# Designing a minibinder against a Thermoprotei transcription elongation factor

The target is a transcription elongation factor from Thermoprotei, or possibly one domain of it.

Target sequence: MGKVFLVGDSLGRRRRGRRIRPRPKRKLPEIFQCPRCGEETVSVSKDKKLGVIKVICSNCGLSYQFEPNPYLHPVDYYSRFIDKFEESATGGLSIESKKVST

Starting binder: SNEIIIIKRKIREIKRMIRIIKNIKKSIIKQIKELKKKNSKEIIYLERMYLELSIIRIILIRELIRLKRELRKAEAQNQ

Predicted structure:
């Protein structure tokens, strides 16, 4: 993904009257909000033994697995985690795990 | 209730915006793959756009979670 994190530094500060307060660099979070329990406890990790990406809420246990893709950032796996939770809530009243691959 | 209808409408709108962002990000990845074959400097601008869209999507997801909680509260109060 290259150096996309540095881009945000230049966007919001060309105005008059700005102080010595530096602009914060834009950064994606490393821990995410769980759509089921609401806690900031969702993490994305690679299970090297199984060769999959696991997205797990450490508070309530909601979890899904995904196929690795070298072009995806952890936030993209979190987004897939949200998509899977939404599919489960819409389609299956008692069904919680479905296939997690594309 | 009118409140429940409004909340459901907002949820649909957020989901629509998230889907649009998802599709744009997929298109950006395809373009990055093509430009890497050409070793083009345009990749830097695409990576910047990808980051910005990822940040926006996180904000929308937080709003989606918030709205779904509001919906559960409103439905419980009407039951």
């Amino acid at each position: 993904m290259g150096k996309v994190f540095l881009v945000g530094d230049s966007l919001g500060r060309r105005r008059r009257g700005r102080r010595i307060r530096p602009r914060p660099k834009r950064k994606l979070p490393e821990i995410f909000q769980c759509p089921r329990c609401g806690e900031e406890t969702v993490s994305v990790s690679k299970d090297k033994k199984l060769g999959v990406i696991k997205v797990i809420c450490s508070n309530c246990g909601l979890s899904y697995q995904f196929e690795p893709n070298p072009y995806l950032h952890p936030v993209d796996y979190y987004s897939r985690f949200i998509d899977k939770f939404e599919e489960s809530a819409t389609g299956g009243l008692s069904i919680e795990s479905k296939k997690v691959s594309t | 209730s009118n409140e429940i209808i409004i909340i459901k409408r907002k949820i649909r709108e957020i989901k629509r915006m998230i889907r649009i962002i998802k599709n744009i990000k997929k298109s950006i990845i395809k373009q990055i793959k093509e430009l890497k074959k050409k070793n083009s400097k345009e990749i830097i601008y695409l990576e910047r756009m990808y980051l910005e869209l990822s940040i926006i999507r996180i904000i929308l997801i937080r709003e989606l979670i918030r709205l779904k909680r509001e919906l559960r509260k409103a439905e419980a109060q009407n039951q």

Every structure and binding outcome here is computed, not measured.

## Along the target's helix

Is the binder predicted to be worse after I61L, in its second helix, than the starting design? Yes, far worse. The binder's Ile61 packs against Tyr78 and Ile82 on the target's helix. Leucine keeps both and adds Ser79, while the binder's Ile55 gains the target's Leu28, so the contacts don't explain the drop. The starting design remains the parent, the best design so far and the base for each new step.

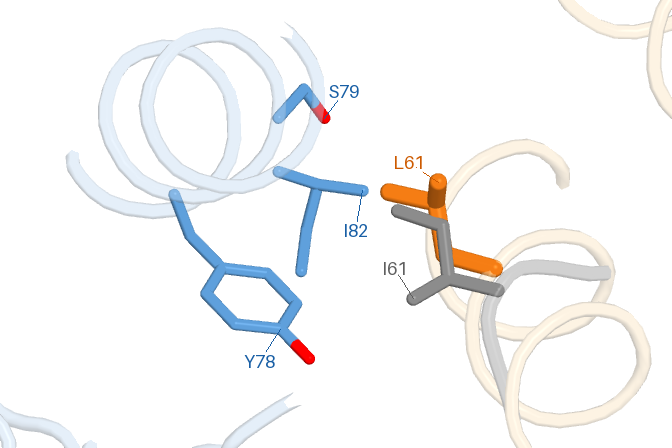
I61L beside the target's Tyr78, Ser79 and Ile82, with the old side chain gray, the new one orange and target residues blue. The close-ups each come from a single predicted structure, whose polar contacts are dashed; the text counts only contacts that most of the models share.

Does K25R, in the binder's first helix, sacrifice predicted binding strength? Yes, a great deal. Arginine preserves lysine's salt bridge to the target's Asp76, but the pose shifts. Some new packing appears, while the binder loses contacts from Lys15 to Glu86, Ile29 to Tyr71 and Ser54 to Leu28. Keeping the charge is apparently not enough here.

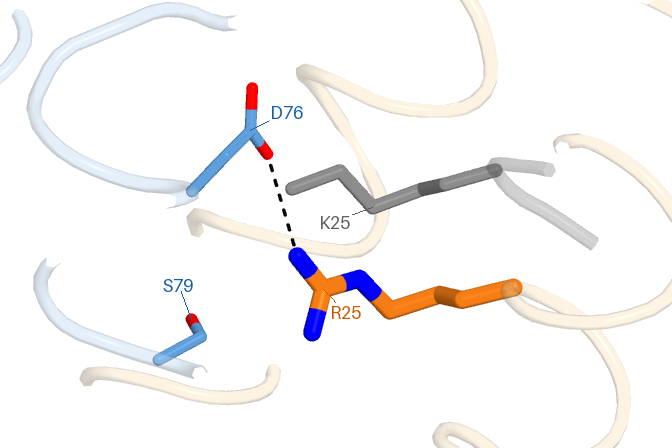
K25R near the target's Asp76 and Ser79.

## Across the target's loops

Assuming the R62M variant were built, would it be expected to beat the parent? Probably not; it would fall far short. The binder's Arg62, in the second helix, forms a salt bridge with the target's Glu40. Neutral methionine cannot, and the variant has no reliable pose. The lost charge may matter in this parent.

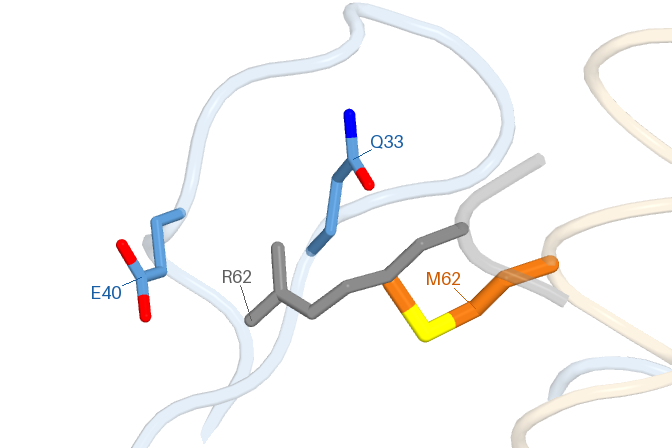
R62M with the target's Gln33 and Glu40.

Is the I65V variant expected to bind less well than the parent? Yes, much weaker binding is predicted. One turn farther along, the binder's Ile65 rests on the target's Gln33 and Pro35. Valine is just one carbon smaller, yet the complex can no longer be placed with confidence. Reaching this loop may require isoleucine's full length.

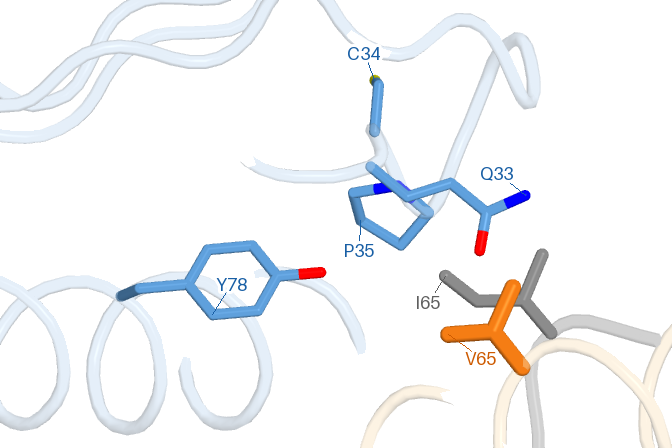
I65V among the target's Gln33, Cys34, Pro35 and Tyr78.

Is the binder modelled as worse after E47N + L64F + R69E? Yes, far worse. In the parent's second helix, Glu47 has no consistent partner, Leu64 grazes the target's Glu86, and Arg69 hydrogen-bonds to the backbone of the target's Cys37. Glutamate cannot donate that bond, and phenylalanine adds bulk, but with three edits and no dependable pose, no single one can be blamed.

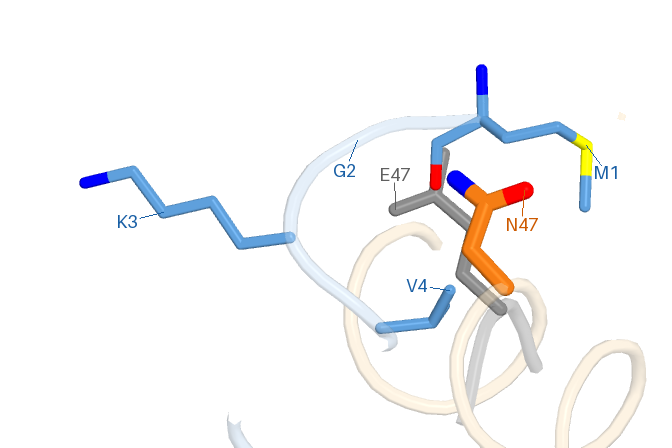
E47N, with the variant laid onto the parent's pose, near the target's Met1, Gly2, Lys3 and Val4.

## The Arg26 loop and the helix face

Does K22R + I55F + K68R cost predicted strength? No, computed strength improves. The binder's Arg22 and Arg68 keep the lysines' salt bridges to the target's Asp83 and Glu86. Where Ile55 packed only on the target's Arg26, Phe55 spreads across Arg26, Lys27 and Leu28. The binder's Leu64 also settles against Glu86, though Ile58 loses Phe32 and Arg69 loses Cys37.

A broad ring suits the long carbon stretches of those loop side chains, but the gain belongs to the three edits together. All are carried into the new parent.

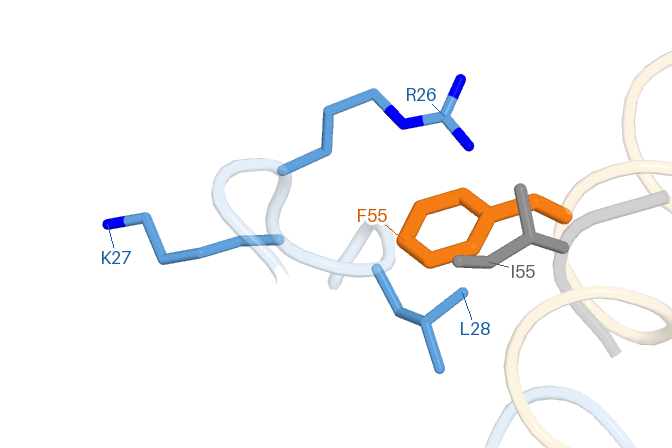
I55F against the target's Arg26, Lys27 and Leu28.

If R48D + L51R + I61L were built, would it be expected to outdo this parent? Probably not; it would fall well behind. Binder position 48 has no lasting contact either way. Arg51 keeps leucine's packing on the target's Leu28 and adds packing and a backbone hydrogen bond with Arg26. Leu61 touches the same residues as Ile61, while the binder's Tyr50 and Leu64 lose packing on Asp76 and Glu86. This step cannot separate the three effects.

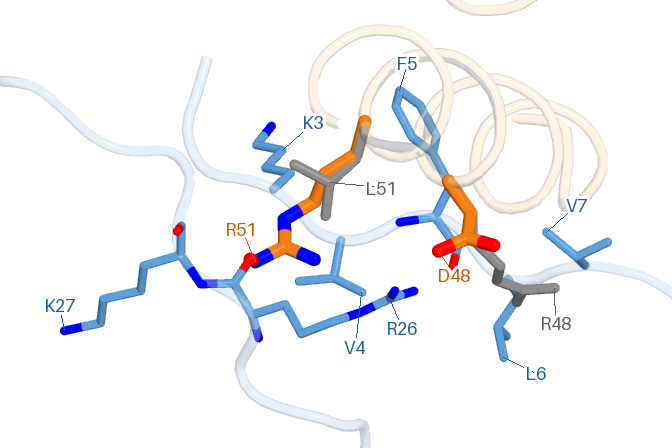
L51R and R48D, with the old binder laid onto the new pose, near the target's Lys3 to Val7, Arg26 and Lys27.

Is weaker binding expected from I61L alone on this parent? Yes, it is predicted to be far weaker. The binder's Ile61 sits against the target's Tyr78, Ser79 and Ile82, whereas the leucine variant yields no trustworthy pose. This edit could therefore account for the previous step's loss without help from the other two.

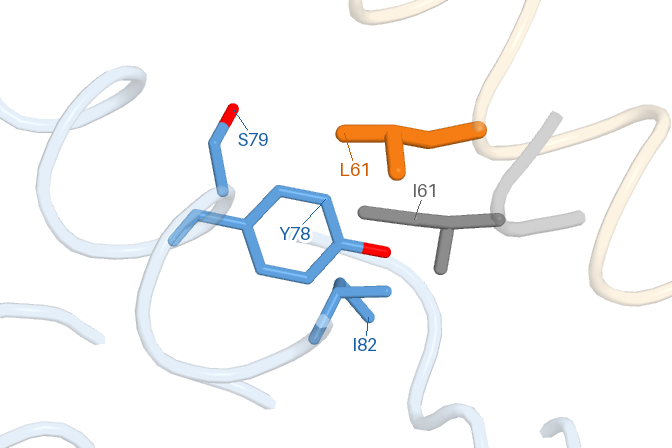
I61L facing the target's Tyr78, Ser79 and Ile82.

Is the binder predicted to be worse after R57H? No, it is expected to bind better. The binder's Arg57 both packs on and hydrogen-bonds to the target's Ser79, and histidine keeps the hydrogen bond with a shorter side chain. The binder's Arg22 now bonds to Ser79 too, and Ile58 and Arg69 regain Phe32 and Cys37, though Leu64 loses its packing on Glu86. A compact residue may leave more room around the serine. R57H joins the parent.

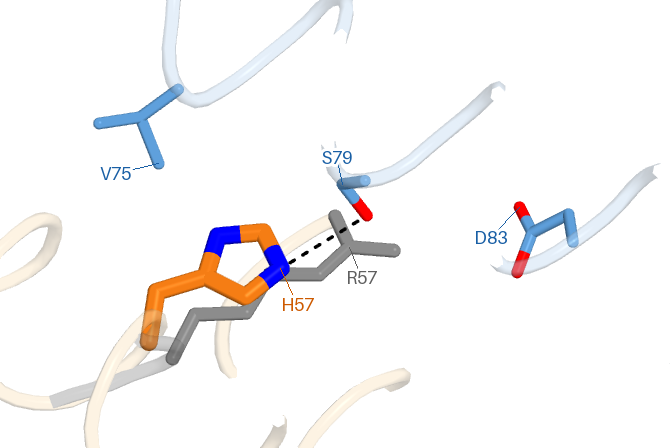
R57H with the target's Val75, Ser79 and Asp83.

## The hydrophobic middle

Does I61P give up computed binding strength? No, predicted strength is roughly preserved. Proline still packs on the target's Tyr78 and Ile82, but no longer on Ser79. The binder's His57 loses its hydrogen bond and Arg22 comes near the like-charged Arg80, while Lys15 and Leu64 gain packing on Glu86. These changes may cancel out, although the tie is surprising because proline usually disrupts helices. The parent keeps Ile61.

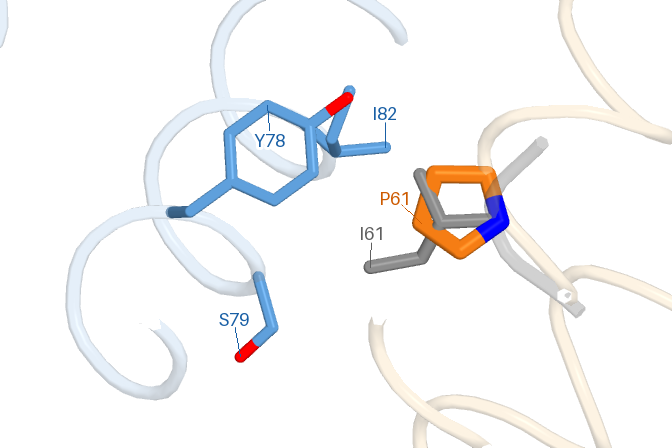
I61P beside the target's Tyr78, Ser79 and Ile82.

Would an I58M variant be expected to beat the parent? Probably not; they'd be about even. The binder's Ile58 packs on the target's Pro29, Phe32 and Val75, and flexible methionine extends that to Tyr78. Meanwhile, the bonds from Arg62 to Glu40 and Arg69 to Cys37 disappear, so neither looks essential in this setting. The edit is not kept.

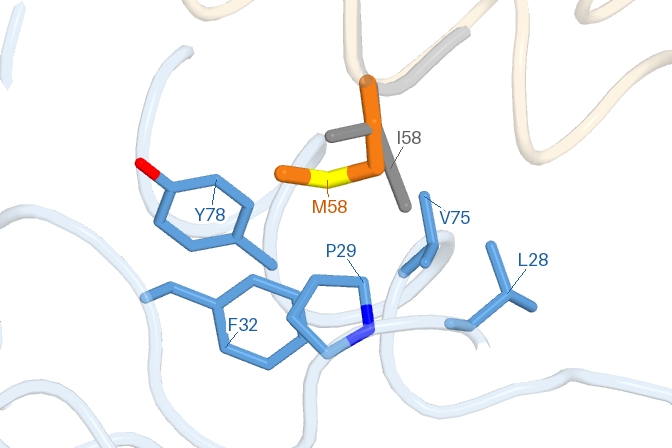
I58M, with the old binder laid onto the new pose, among the target's Leu28, Pro29, Phe32, Val75 and Tyr78.

## Around the edges

Would the L64M variant be expected to bind less well than the parent? No, comparable binding is predicted. Leucine and methionine both only brush the target's Ile82 and Glu86, which probably leaves little to choose between them. Leu64 stays.

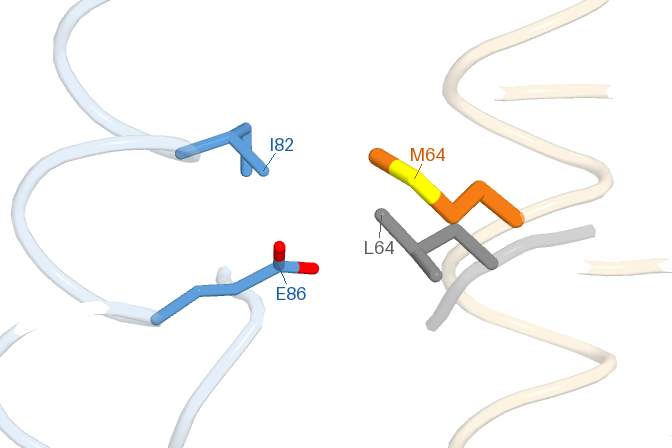
L64M near the target's Ile82 and Glu86.

Is the binder modelled as worse after K25F? Yes, far worse. Phenylalanine gives up lysine's salt bridge to the target's Asp76 and finds no stable contact of its own. The binder's Tyr50 also loses its hydrogen bond to Asp76. Together with K25R, this suggests that the site needs both lysine's charge and its slim shape.

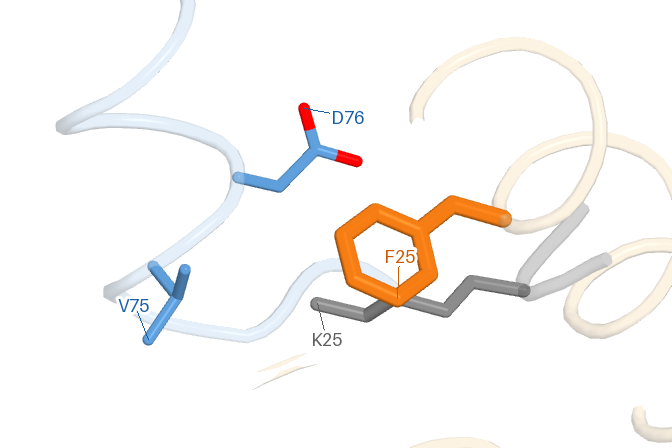
K25F by the target's Val75 and Asp76.

Does I32A, in the first helix, sacrifice predicted strength? No, it holds about level. Neither isoleucine nor alanine touches the target consistently here, so trimming the side chain seems to remove little. The parent is unchanged.

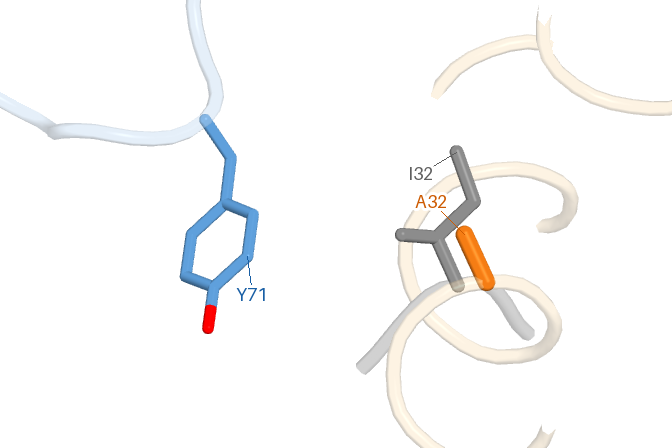
I32A near the target's Tyr71.

Assuming L51D were built, would it be expected to outperform the parent? Probably not; they'd be roughly level. The binder's Leu51 packs on the target's Leu28, while aspartate only skims Leu28 and His73. That packing appears dispensable, but replacing it brings no gain, so leucine stays.

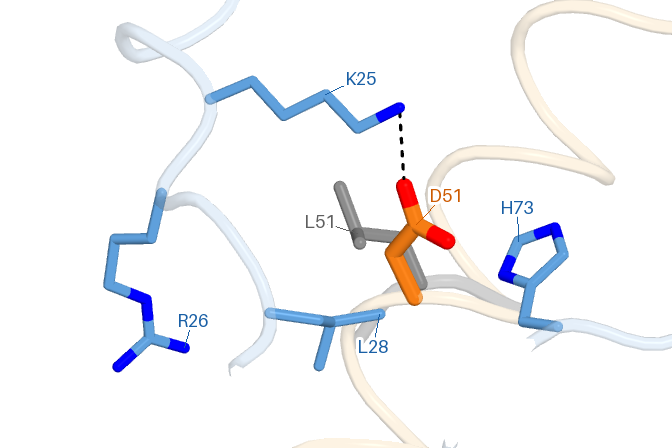
L51D with the target's Lys25, Arg26, Leu28 and His73.

## The Tyr78 and Ile82 patch

Is the I61L variant expected to bind less well than the current parent? No; better binding is predicted. Leucine touches the same Tyr78, Ser79 and Ile82 as isoleucine. Elsewhere, the binder's Lys25 adds packing on Asp76, Leu51 packs on His73 and Ser54 hydrogen-bonds to His73, while contacts with Phe32 and Cys37 are lost.

This parent differs only by R57H from the one on which I61L last did so badly. Position 57 lies one helical turn from 61, so histidine may allow a fit that arginine obstructs. The edit is kept.

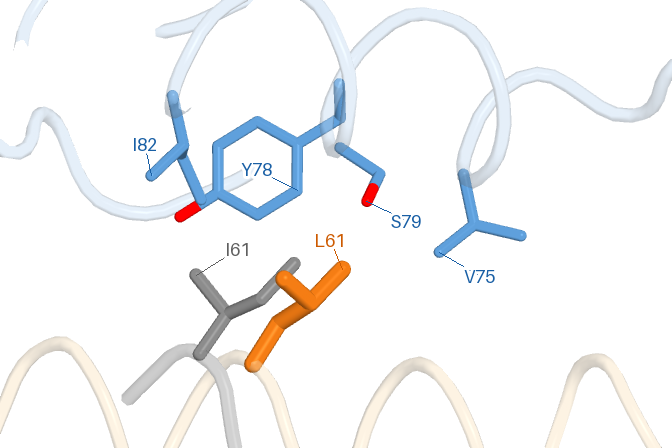
I61L among the target's Val75, Tyr78, Ser79 and Ile82.

## What this target wants

The best design carries K22R + I55F + R57H + I61L + K68R. It has a confidently modelled interface and is predicted to bind far better than the start.

Final binder: SNEIIIIKRKIREIKRMIRIIRNIKKSIIKQIKELKKKNSKEIIYLERMYLELSFIHIILLRELIRLRRELRKAEAQNQ

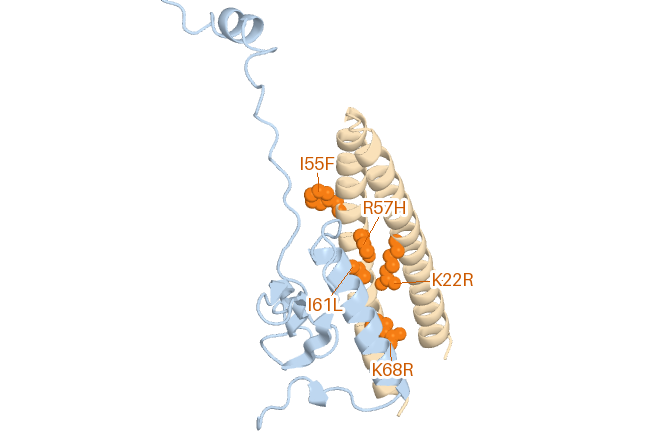
The whole final complex, with the target pale blue, the binder pale orange and side chains that differ from the start as orange spheres.

The predictions favor positive binder side chains facing the acids on the target's helix: Lys25 for Asp76, Arg22 for Asp83, and Lys15 and Arg68 for Glu86. The binder's Tyr50, Ser54 and His57 add hydrogen bonds to Asp76, His73 and Ser79.

They also favor a hydrophobic stripe along the binder's second helix: Phe55 over the Arg26 loop, isoleucine or methionine at 58 on Pro29 and Val75, Leu61 on Tyr78 and Ile82, and Ile65 against Pro35. Binder positions 32, 51 and 64 tolerate the single edits tried.

Avoid arginine or phenylalanine at 25 and valine at 65. Be wary of methionine at 62, even though the final model lacks Arg62's salt bridge. Above all, choose positions 57 and 61 together, since the predictions favor Leu61 with His57 and strongly disfavor it with Arg57.